Student: The target is a bacterial DUF1877 family protein, with this sequence: MGNKIHVAEVYQVKHHIFDNFNGKSDVINRMLAENCPGLSWEGEDVECSERLEVPRAELGDLIAKIASDKEDFEKWAKLYDIKESADEFIAIIAKWIAFSDQRNDFVVLSWH

The starting antibody Fv is: VH: QVQLQESGPGLVKPSETLSLTCTVSGFLDSGDSYHWVRQAPGKGLEWLGVIYGTGSTDYNTPFTSRLTISVDTSKNQFSLKLSSVTAADTAVYYCARRDRSSNMHWGQGTLVTVSS VL: EIVLTQSPDFQSVTPKEKVTITCRASQSVFKLLHWYQQKPDQSPKLLIKHASKLVSGIPSRFSGSGSGTDFTLTINSLEAEDAATYYCQQAFATPYTFGQGTKLEIK

Here is the predicted structure of the unmutated complex.
Amino acid sequence: MGNKIHVAEVYQVKHHIFDNFNGKSDVINRMLAENCPGLSWEGEDVECSERLEVPRAELGDLIAKIASDKEDFEKWAKLYDIKESADEFIAIIAKWIAFSDQRNDFVVLSWH
Amino acid sequence: QVQLQESGPGLVKPSETLSLTCTVSGFLDSGDSYHWVRQAPGKGLEWLGVIYGTGSTDYNTPFTSRLTISVDTSKNQFSLKLSSVTAADTAVYYCARRDRSSNMHWGQGTLVTVSS
Amino acid sequence: EIVLTQSPDFQSVTPKEKVTITCRASQSVFKLLHWYQQKPDQSPKLLIKHASKLVSGIPSRFSGSGSGTDFTLTINSLEAEDAATYYCQQAFATPYTFGQGTKLEIK
């Protein structure tokens, strides 16, 4: 199992993988921190964190932001060698929302 | 000025494979997404699936075992194959492109009838 | 799967009246909700994207509002050419889905 974001259910013997962000954890964590004010993480540096909590509503806002200005997303993606288009990236984040523990108002993301 | 045109047989026999091609004027932009949507006579719109610039696909749940969407960038085309068709698959089939501004550009549609 | 339920299914309307069509999603789609117009034997035509953004070339009598689960398409001062079927579509999560449609006819 490479270093990928896993969305954990609260009674987790299961993780879900919807991406191929291997090697990009610092980039993804930084992007979440810049766009999701309620993000919390383990440890001192967000870029190095293996476990994050992000408000579900803020992931929804991020999706809407990406959808409204796909050229800005593509500029960011090119800079960090992210292969997914805006539409594909949105679909991945939507799966993070859908497969998270709905009893919380946040999504748990884990790098393994 | 993006234009899309569906092509393929208008009549397909039950149990055979429905095969359609969508030709996109200009080029297939890797930042856009390419969709198939159908509409049975007198009914509403039904989304079938999408192919992205990476080649990844997402299919509507009832079609996951029967549907293949593919792309040929050298011909500026993307295609639909739906296997094991029945009369329930009779519909107008549309191809569509969602662009960078989230506009949706539709082909004119092509009627495919599944009949013996 | 996100189900979109439109209301009403059918409406017969006098010209120049205001028309309101609603779309309710079974879970939040945030603002990723679009409205289409379809006339007989034609392809769907995008009217409103992202819940409220009017597409270039669409008359200003069309407007959209809402976010989350409840959305509204409004036609202020209906014209005869607006007789059509209207669909909402969510583009938040695959499988993308359409509402069942609302048919408008002119009295």
């Amino acid at each position: 199992m490479g270093n990928k974001i896993h969305v954990a259910e609260v009674y987790q013997v299961k993780h879900h993988i919807f991406d191929n962000f291997n090697g990009k954890s610092d980039v993804i964590n930084r992007m979440l921190a810049e766009n999701c004010p309620g993000l919390s993480w383990e440890g001192e540096d967000v870029e190095c964190s293996e476990r994050l909590e992000v408000p579900r509503a803020e992931l929804g806002d991020l999706i809407a932001k990406i959808a409204s200005d796909k050229e800005d997303f593509e500029k960011w993606a090119k800079l960090y060698d992210i292969k997914e288009s805006a539409d594909e990236f949105i679909a991945i984040i939507a799966k993070w929302i859908a497969f998270s523990d709905q009893r919380n108002d946040f999504v748990v993301l884990s790098w393994h | 000025q993006v234009q899309l045109q569906e092509s393929g047989p208008g009549l397909v026999k039950p149990s055979e494979t429905l095969s359609l091609t969508c030709t996109v004027s200009g080029f297939l932009d890797s930042g856009d997404s390419y969709h198939w949507v159908r509409q049975a006579p007198g009914k509403g719109l039904e989304w079938l699936g999408v192919i992205y610039g990476t080649g990844s696909t997402d299919y509507n749940t009832p079609f996951t075992s029967r549907l293949t969407i593919s792309v040929d960038t050298s011909k500026n085309q993307f295609s639909l194959k739906l296997s094991s068709v029945t009369a329930a698959d009779t519909a107008v089939y549309y191809c569509a492109r969602r662009d960078r501004s989230s506009n949706m550009h539709w082909g004119q549609g092509t009627l495919v009838t599944v009949s013996s | 799967e996100i189900v979109l339920t439109q209301s009403p299914d059918f409406q017969s309307v006098t010209p120049k009246e205001k028309v309101t069509i609603t779309c309710r999603a079974s879970q939040s789609v945030f603002k990723l909700l679009h409205w289409y117009q379809q006339k007989p034997d034609q392809s769907p035509k995008l009217l409103i994207k992202h819940a409220s953004k009017l597409v270039s070339g669409i008359p200003s009598r069309f407007s959209g509002s809402g976010s989350g689960t409840d959305f509204t398409l409004t036609i202020n001062s209906l014209e005869a050419e607006d007789a059509a079927t209207y669909y909402c579509q969510q583009a938040f999560a695959t499988p993308y889905t359409f509402g069942q449609g609302t048919k408008l006819e002119i009295k």

Tutor: Every structure and outcome here is a computed prediction, and none has been tested by experiment.

Student: Numbering sequentially along each chain, what does heavy S102G do?

Tutor: It ranks lower than the start. Heavy S102, in CDR-H3, hydrogen-bonds to target K70, and glycine has no side chain to do that. Losing the bond may matter, but this design has no reliable pose to confirm it.

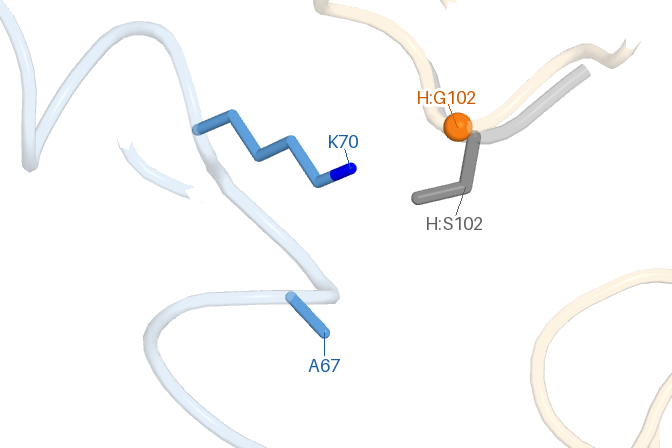
Heavy S102G is shown near target A67 and K70, with the old side chain gray, the new one orange and target residues blue. Dashes in these pictures mark polar contacts in a single prediction; only those that persist from model to model count as bonds in the text.

Student: What about heavy R98K together with heavy R100D?

Tutor: The pair is a predicted loss. Both sit in CDR-H3, where heavy R98 only grazes target K70 and D87, while heavy R100 lies against target E74 and forms a salt bridge with it. The new contacts are uncertain. An aspartate would plausibly repel that glutamate, though the substitutions cannot be judged separately.

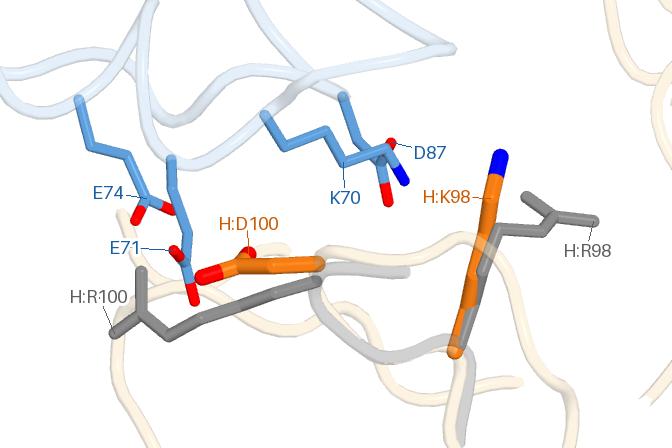
Heavy R98K and R100D are overlaid on the earlier design's pose, beside target K70, E71, E74 and D87.

Student: How does light F30Y fare?

Tutor: It underperforms in silico. Light F30, in CDR-L1, rests on target G60, where the lack of a side chain lets a ring approach the helix closely. Tyrosine adds a hydroxyl that may find neither room nor a partner there, but without a dependable pose that remains a guess.

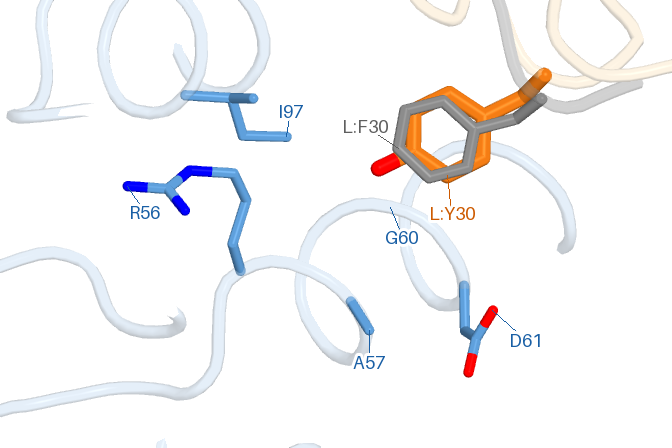
Light F30Y is shown with target R56, A57, G60, D61 and I97.

Student: And heavy S33G with heavy Y52I?

Tutor: That design is inferior by the score. Heavy S33 in CDR-H1 touches target D87 and hydrogen-bonds to it, and heavy Y52 in CDR-H2 lies across target D87 and E88. The variant cannot be placed with confidence. Removing the serine hydroxyl and the broad ring together probably leaves this acidic patch poorly covered.

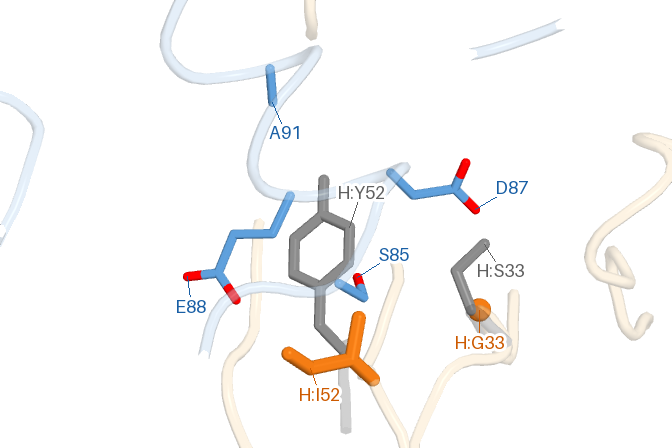
Heavy S33G and Y52I are laid onto the earlier design's pose, near target S85, D87, E88 and A91.

Student: What happens with heavy T54D and heavy R100K?

Tutor: The modelled interaction gets weaker, so the start is still the running best. Heavy T54, in CDR-H2, contacts target K83 and E88 and hydrogen-bonds to the latter. Aspartate would bring a negative charge beside that glutamate, while lysine at heavy 100 keeps its charge but lacks arginine's flat, branched tip for pairing with target E74. Either could hurt, and no trustworthy pose emerges.

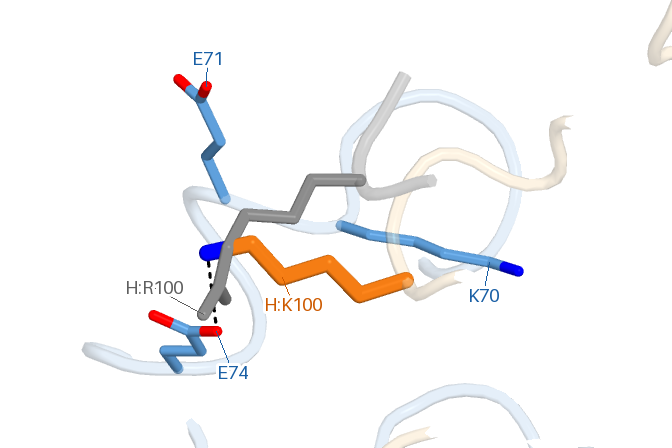
Heavy R100K is shown with target K70, E71 and E74.

Student: What about heavy S56I with heavy R98S?

Tutor: This is a large predicted gain, and both substitutions carry forward in the new running best. In CDR-H2, heavy S56 hydrogen-bonds to target E88, whereas isoleucine packs against it, presumably along the glutamate's nonpolar stem. Heavy S98, like the arginine, only skims target K70 and D87.

Elsewhere, heavy R100 now reaches target E71, light F30 meets target I97, and light T94 hydrogen-bonds to target K95, while light L32 leaves target A64 and A67. Better packing, the removal of a bulky arginine, or both may let the antibody settle differently, but neither substitution can take the credit from this comparison.

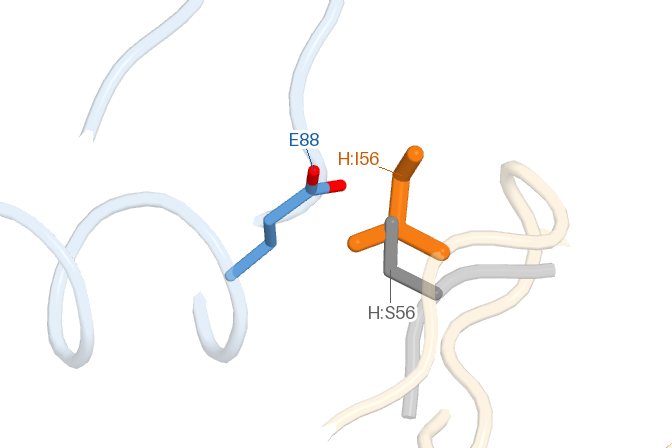
Heavy S56I is shown beside target E88.

Student: On that background, what do heavy S33N and heavy Y52L do?

Tutor: They rank far lower. The serine's hydrogen bond to target D87 and the tyrosine's contact with target D87 and E88 give way to an unresolved pose. Asparagine is still polar and leucine still hydrophobic, so, taken with the earlier pair at these positions, this suggests that shape matters at one or both.

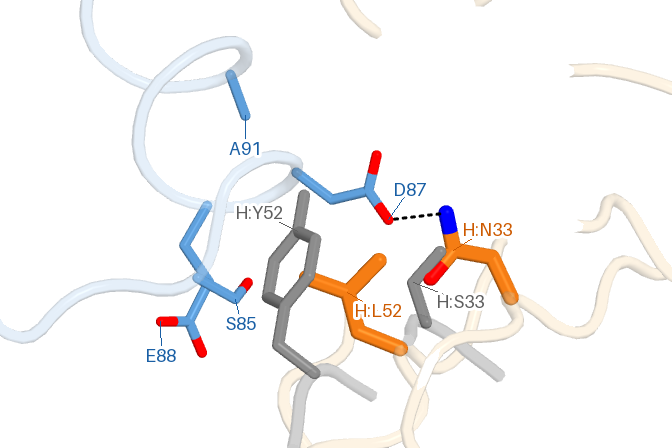
Heavy S33N and Y52L appear with target S85, D87, E88 and A91.

Student: How about heavy S98H alone?

Tutor: It is inferior to the running best by the score. Histidine makes a hydrogen bond to target D87 that serine does not, but heavy R100 loses its contact with target E71. A larger residue here may disturb the rest of CDR-H3, so an added hydrogen bond need not be a net benefit.

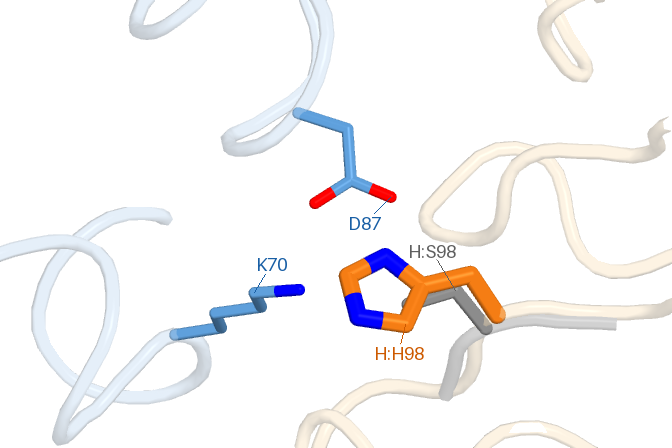
Heavy S98H is shown with target K70 and D87.

Student: What comes of heavy T54W plus heavy R100D?

Tutor: A large predicted loss. In the running best, heavy T54 hydrogen-bonds to target E88, and heavy R100 lies along target E71 and E74, with a salt bridge to the latter. The variant's placement is unreliable, but it puts a bulky ring in place of a small hydrogen-bonding residue and an acid where two glutamates are close. Both are plausible liabilities.

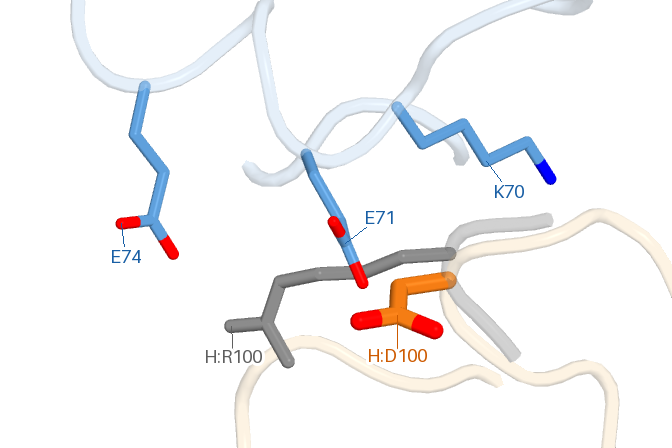
Heavy R100D appears beside target K70, E71 and E74.

Student: And if heavy T54W is paired with light F92Q?

Tutor: The modelled interaction gets much weaker. Light F92, in CDR-L3, sits on a hydrophobic patch formed by target I63, A94 and I97, which polar glutamine should suit poorly. There is no firm pose, however, and the tryptophan also removes the hydroxyl that bonds to target E88, so the blame cannot be divided.

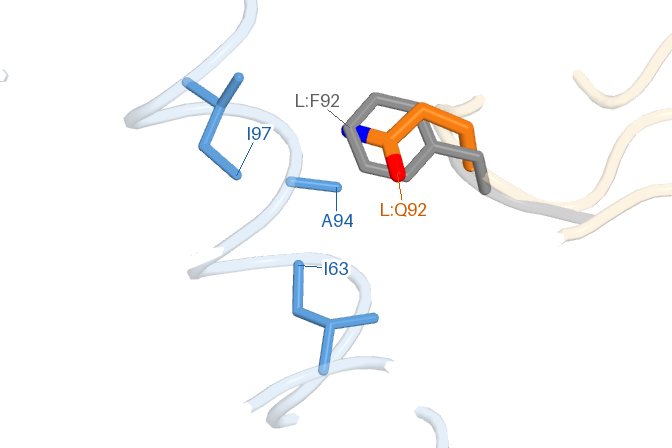
Light F92Q is overlaid on the earlier design's pose, with target I63, A94 and I97.

Student: What about heavy I56S with heavy S102D?

Tutor: This design ranks lower. Heavy 56 goes back from packing against target E88 to hydrogen-bonding with it. Heavy S102 hydrogen-bonds to target K70 and the backbone of target A67; aspartate instead forms a salt bridge with that lysine but also comes near target D87. Repulsion between the acids, the lost backbone bond or the lost isoleucine packing may outweigh the new bridge.

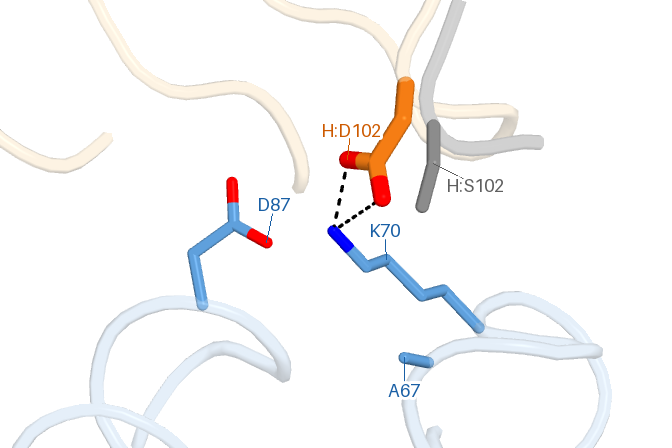
Heavy S102D is shown with target A67, K70 and D87.

Student: How do heavy S33K and light F92Q do together?

Tutor: They underperform by a wide margin in silico. Lysine might seem a match for target D87, but it is much longer than the serine that bonds there, and glutamine again takes the ring away from target I63, A94 and I97. The new contacts cannot be read reliably. Both designs with light F92Q fall steeply, which casts suspicion on it without isolating it.

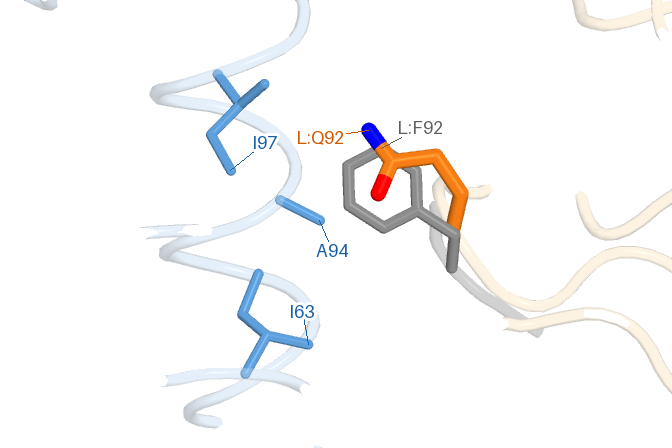
Light F92Q is laid onto the earlier design's pose, next to target I63, A94 and I97.

Student: What do heavy T54S and heavy S101Y give?

Tutor: They give a predicted loss. Serine at heavy 54 keeps the hydrogen bond to target E88. Heavy S101, in CDR-H3, has no consistent contact, and tyrosine there only brushes target E71, while neighbouring heavy R100 stops packing against target E74. The ring may unsettle that arginine, though the missing threonine methyl could also contribute.

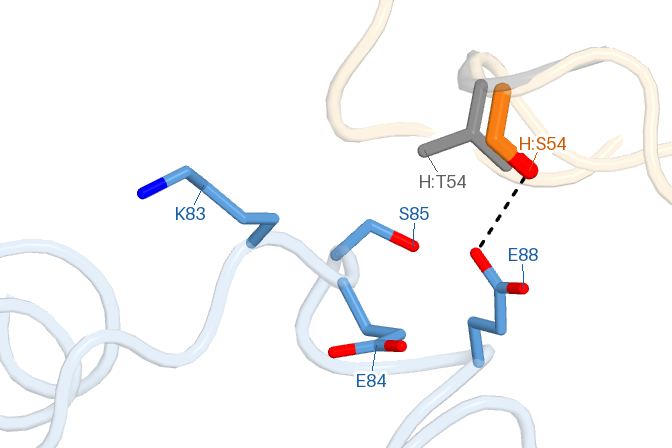
Heavy T54S is shown with target K83, E84, S85 and E88.

Student: What does light A93L do?

Tutor: It outperforms the running best in silico and is carried forward. Alanine at this CDR-L3 position hardly reaches target A94, whereas leucine nestles against target A94, K95 and A98. The hydrogen bond from light T94 to target K95 is lost. The small target alanines and the lysine's carbon chain offer a nonpolar surface, and covering it apparently more than repays that bond.

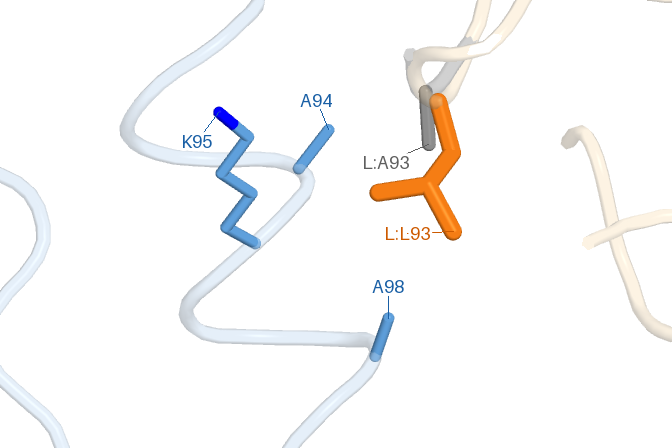
Light A93L appears with target A94, K95 and A98.

Student: What does heavy S102G do on this running best?

Tutor: It ranks about level, so the serine stays. Its hydrogen bonds to target K70 and the target A67 backbone disappear, and glycine keeps only a faint contact with the lysine. The same substitution is a predicted loss in the starting design, so perhaps the rest of this interface makes those bonds more dispensable.

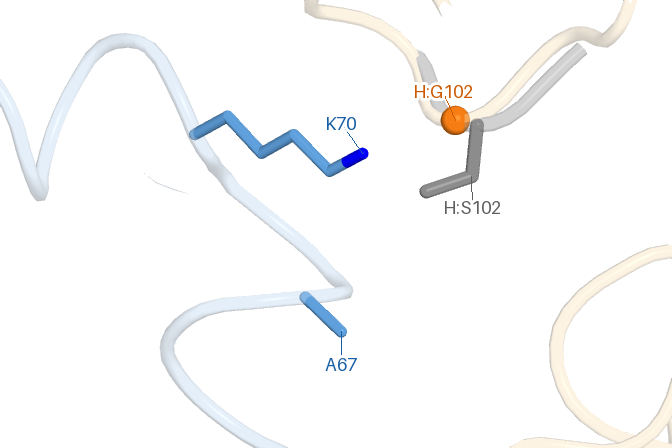
Heavy S102G is shown beside target A67 and K70.

Student: And heavy Y52N with light F92D?

Tutor: That pair is far inferior by the score. It replaces the ring lying on target D87 and E88 and the ring lying on target I63, A94 and I97, and no convincing pose results. Asparagine offers less surface for packing, and aspartate would be costly to bury on a hydrophobic patch, so either or both could be responsible.

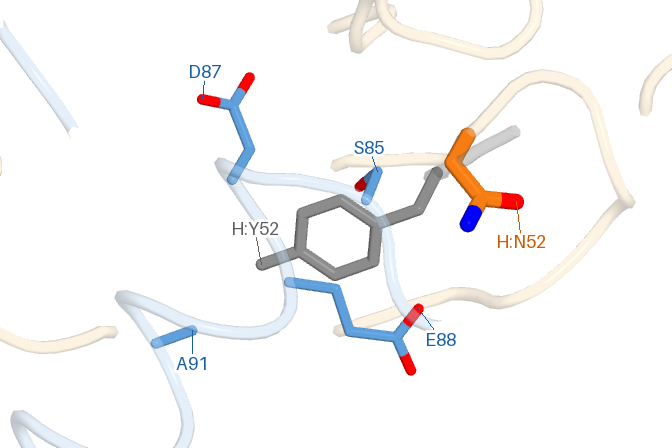
Heavy Y52N is overlaid on the earlier design's pose, near target S85, D87, E88 and A91.

Student: How does light T94K fare?

Tutor: The modelled interaction becomes far weaker. Light T94, in CDR-L3, makes only glancing contact with target K95, and lysine does little more with target A91. However, heavy D58 in CDR-H2 loses its salt bridge to target K95, while heavy R100 gains a backbone-to-backbone hydrogen bond with target K70. The added positive charge may repel target K95 or compete for heavy D58.

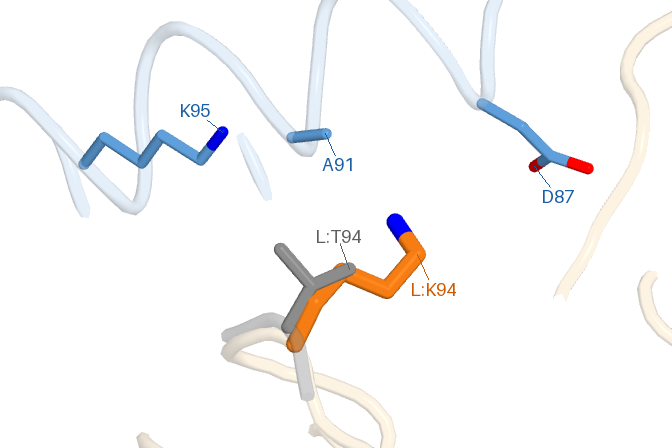
Light T94K is shown with target D87, A91 and K95.

Student: Which design stands highest overall?

Tutor: The one carrying heavy S56I, heavy R98S and light A93L. It ranks far higher than the start, and its interface is predicted with moderate confidence. Its sequence is: VH: QVQLQESGPGLVKPSETLSLTCTVSGFLDSGDSYHWVRQAPGKGLEWLGVIYGTGITDYNTPFTSRLTISVDTSKNQFSLKLSSVTAADTAVYYCARSDRSSNMHWGQGTLVTVSS VL: EIVLTQSPDFQSVTPKEKVTITCRASQSVFKLLHWYQQKPDQSPKLLIKHASKLVSGIPSRFSGSGSGTDFTLTINSLEAEDAATYYCQQAFLTPYTFGQGTKLEIK

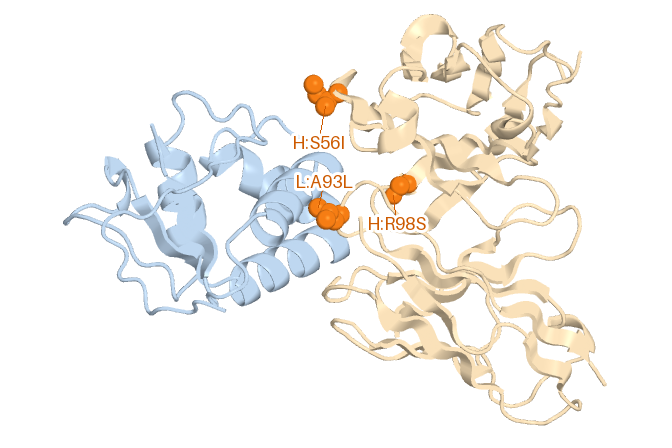
The whole final complex is shown with the target pale blue, the binder pale orange and the side chains that differ from the start as orange spheres.

Student: So what does this target want from a binder?

Tutor: The predictions favor nonpolar cover for its helical face: light F30 on target G60 and I97, light F92 on target I63, A94 and I97, and leucine at light 93 on target A94, K95 and A98. Around target D87 and E88, they favor small hydrogen-bonding residues at heavy 33 and 54, an aromatic ring at heavy 52 and isoleucine at heavy 56. Opposite charges pair heavy R100 with target E74 and heavy D58 with target K95. Heavy 98 does best small, and heavy 102 suits serine, with glycine tolerated in the final background.

They disfavor lysine at light 94, tyrosine at light 30 and histidine at heavy 98. They also point away from polar residues at light 92, acids at heavy 54, 100 or 102, tryptophan at heavy 54 and loss of the ring at heavy 52, although those warnings, like the preferences at heavy 33 and 56, rest on paired substitutions.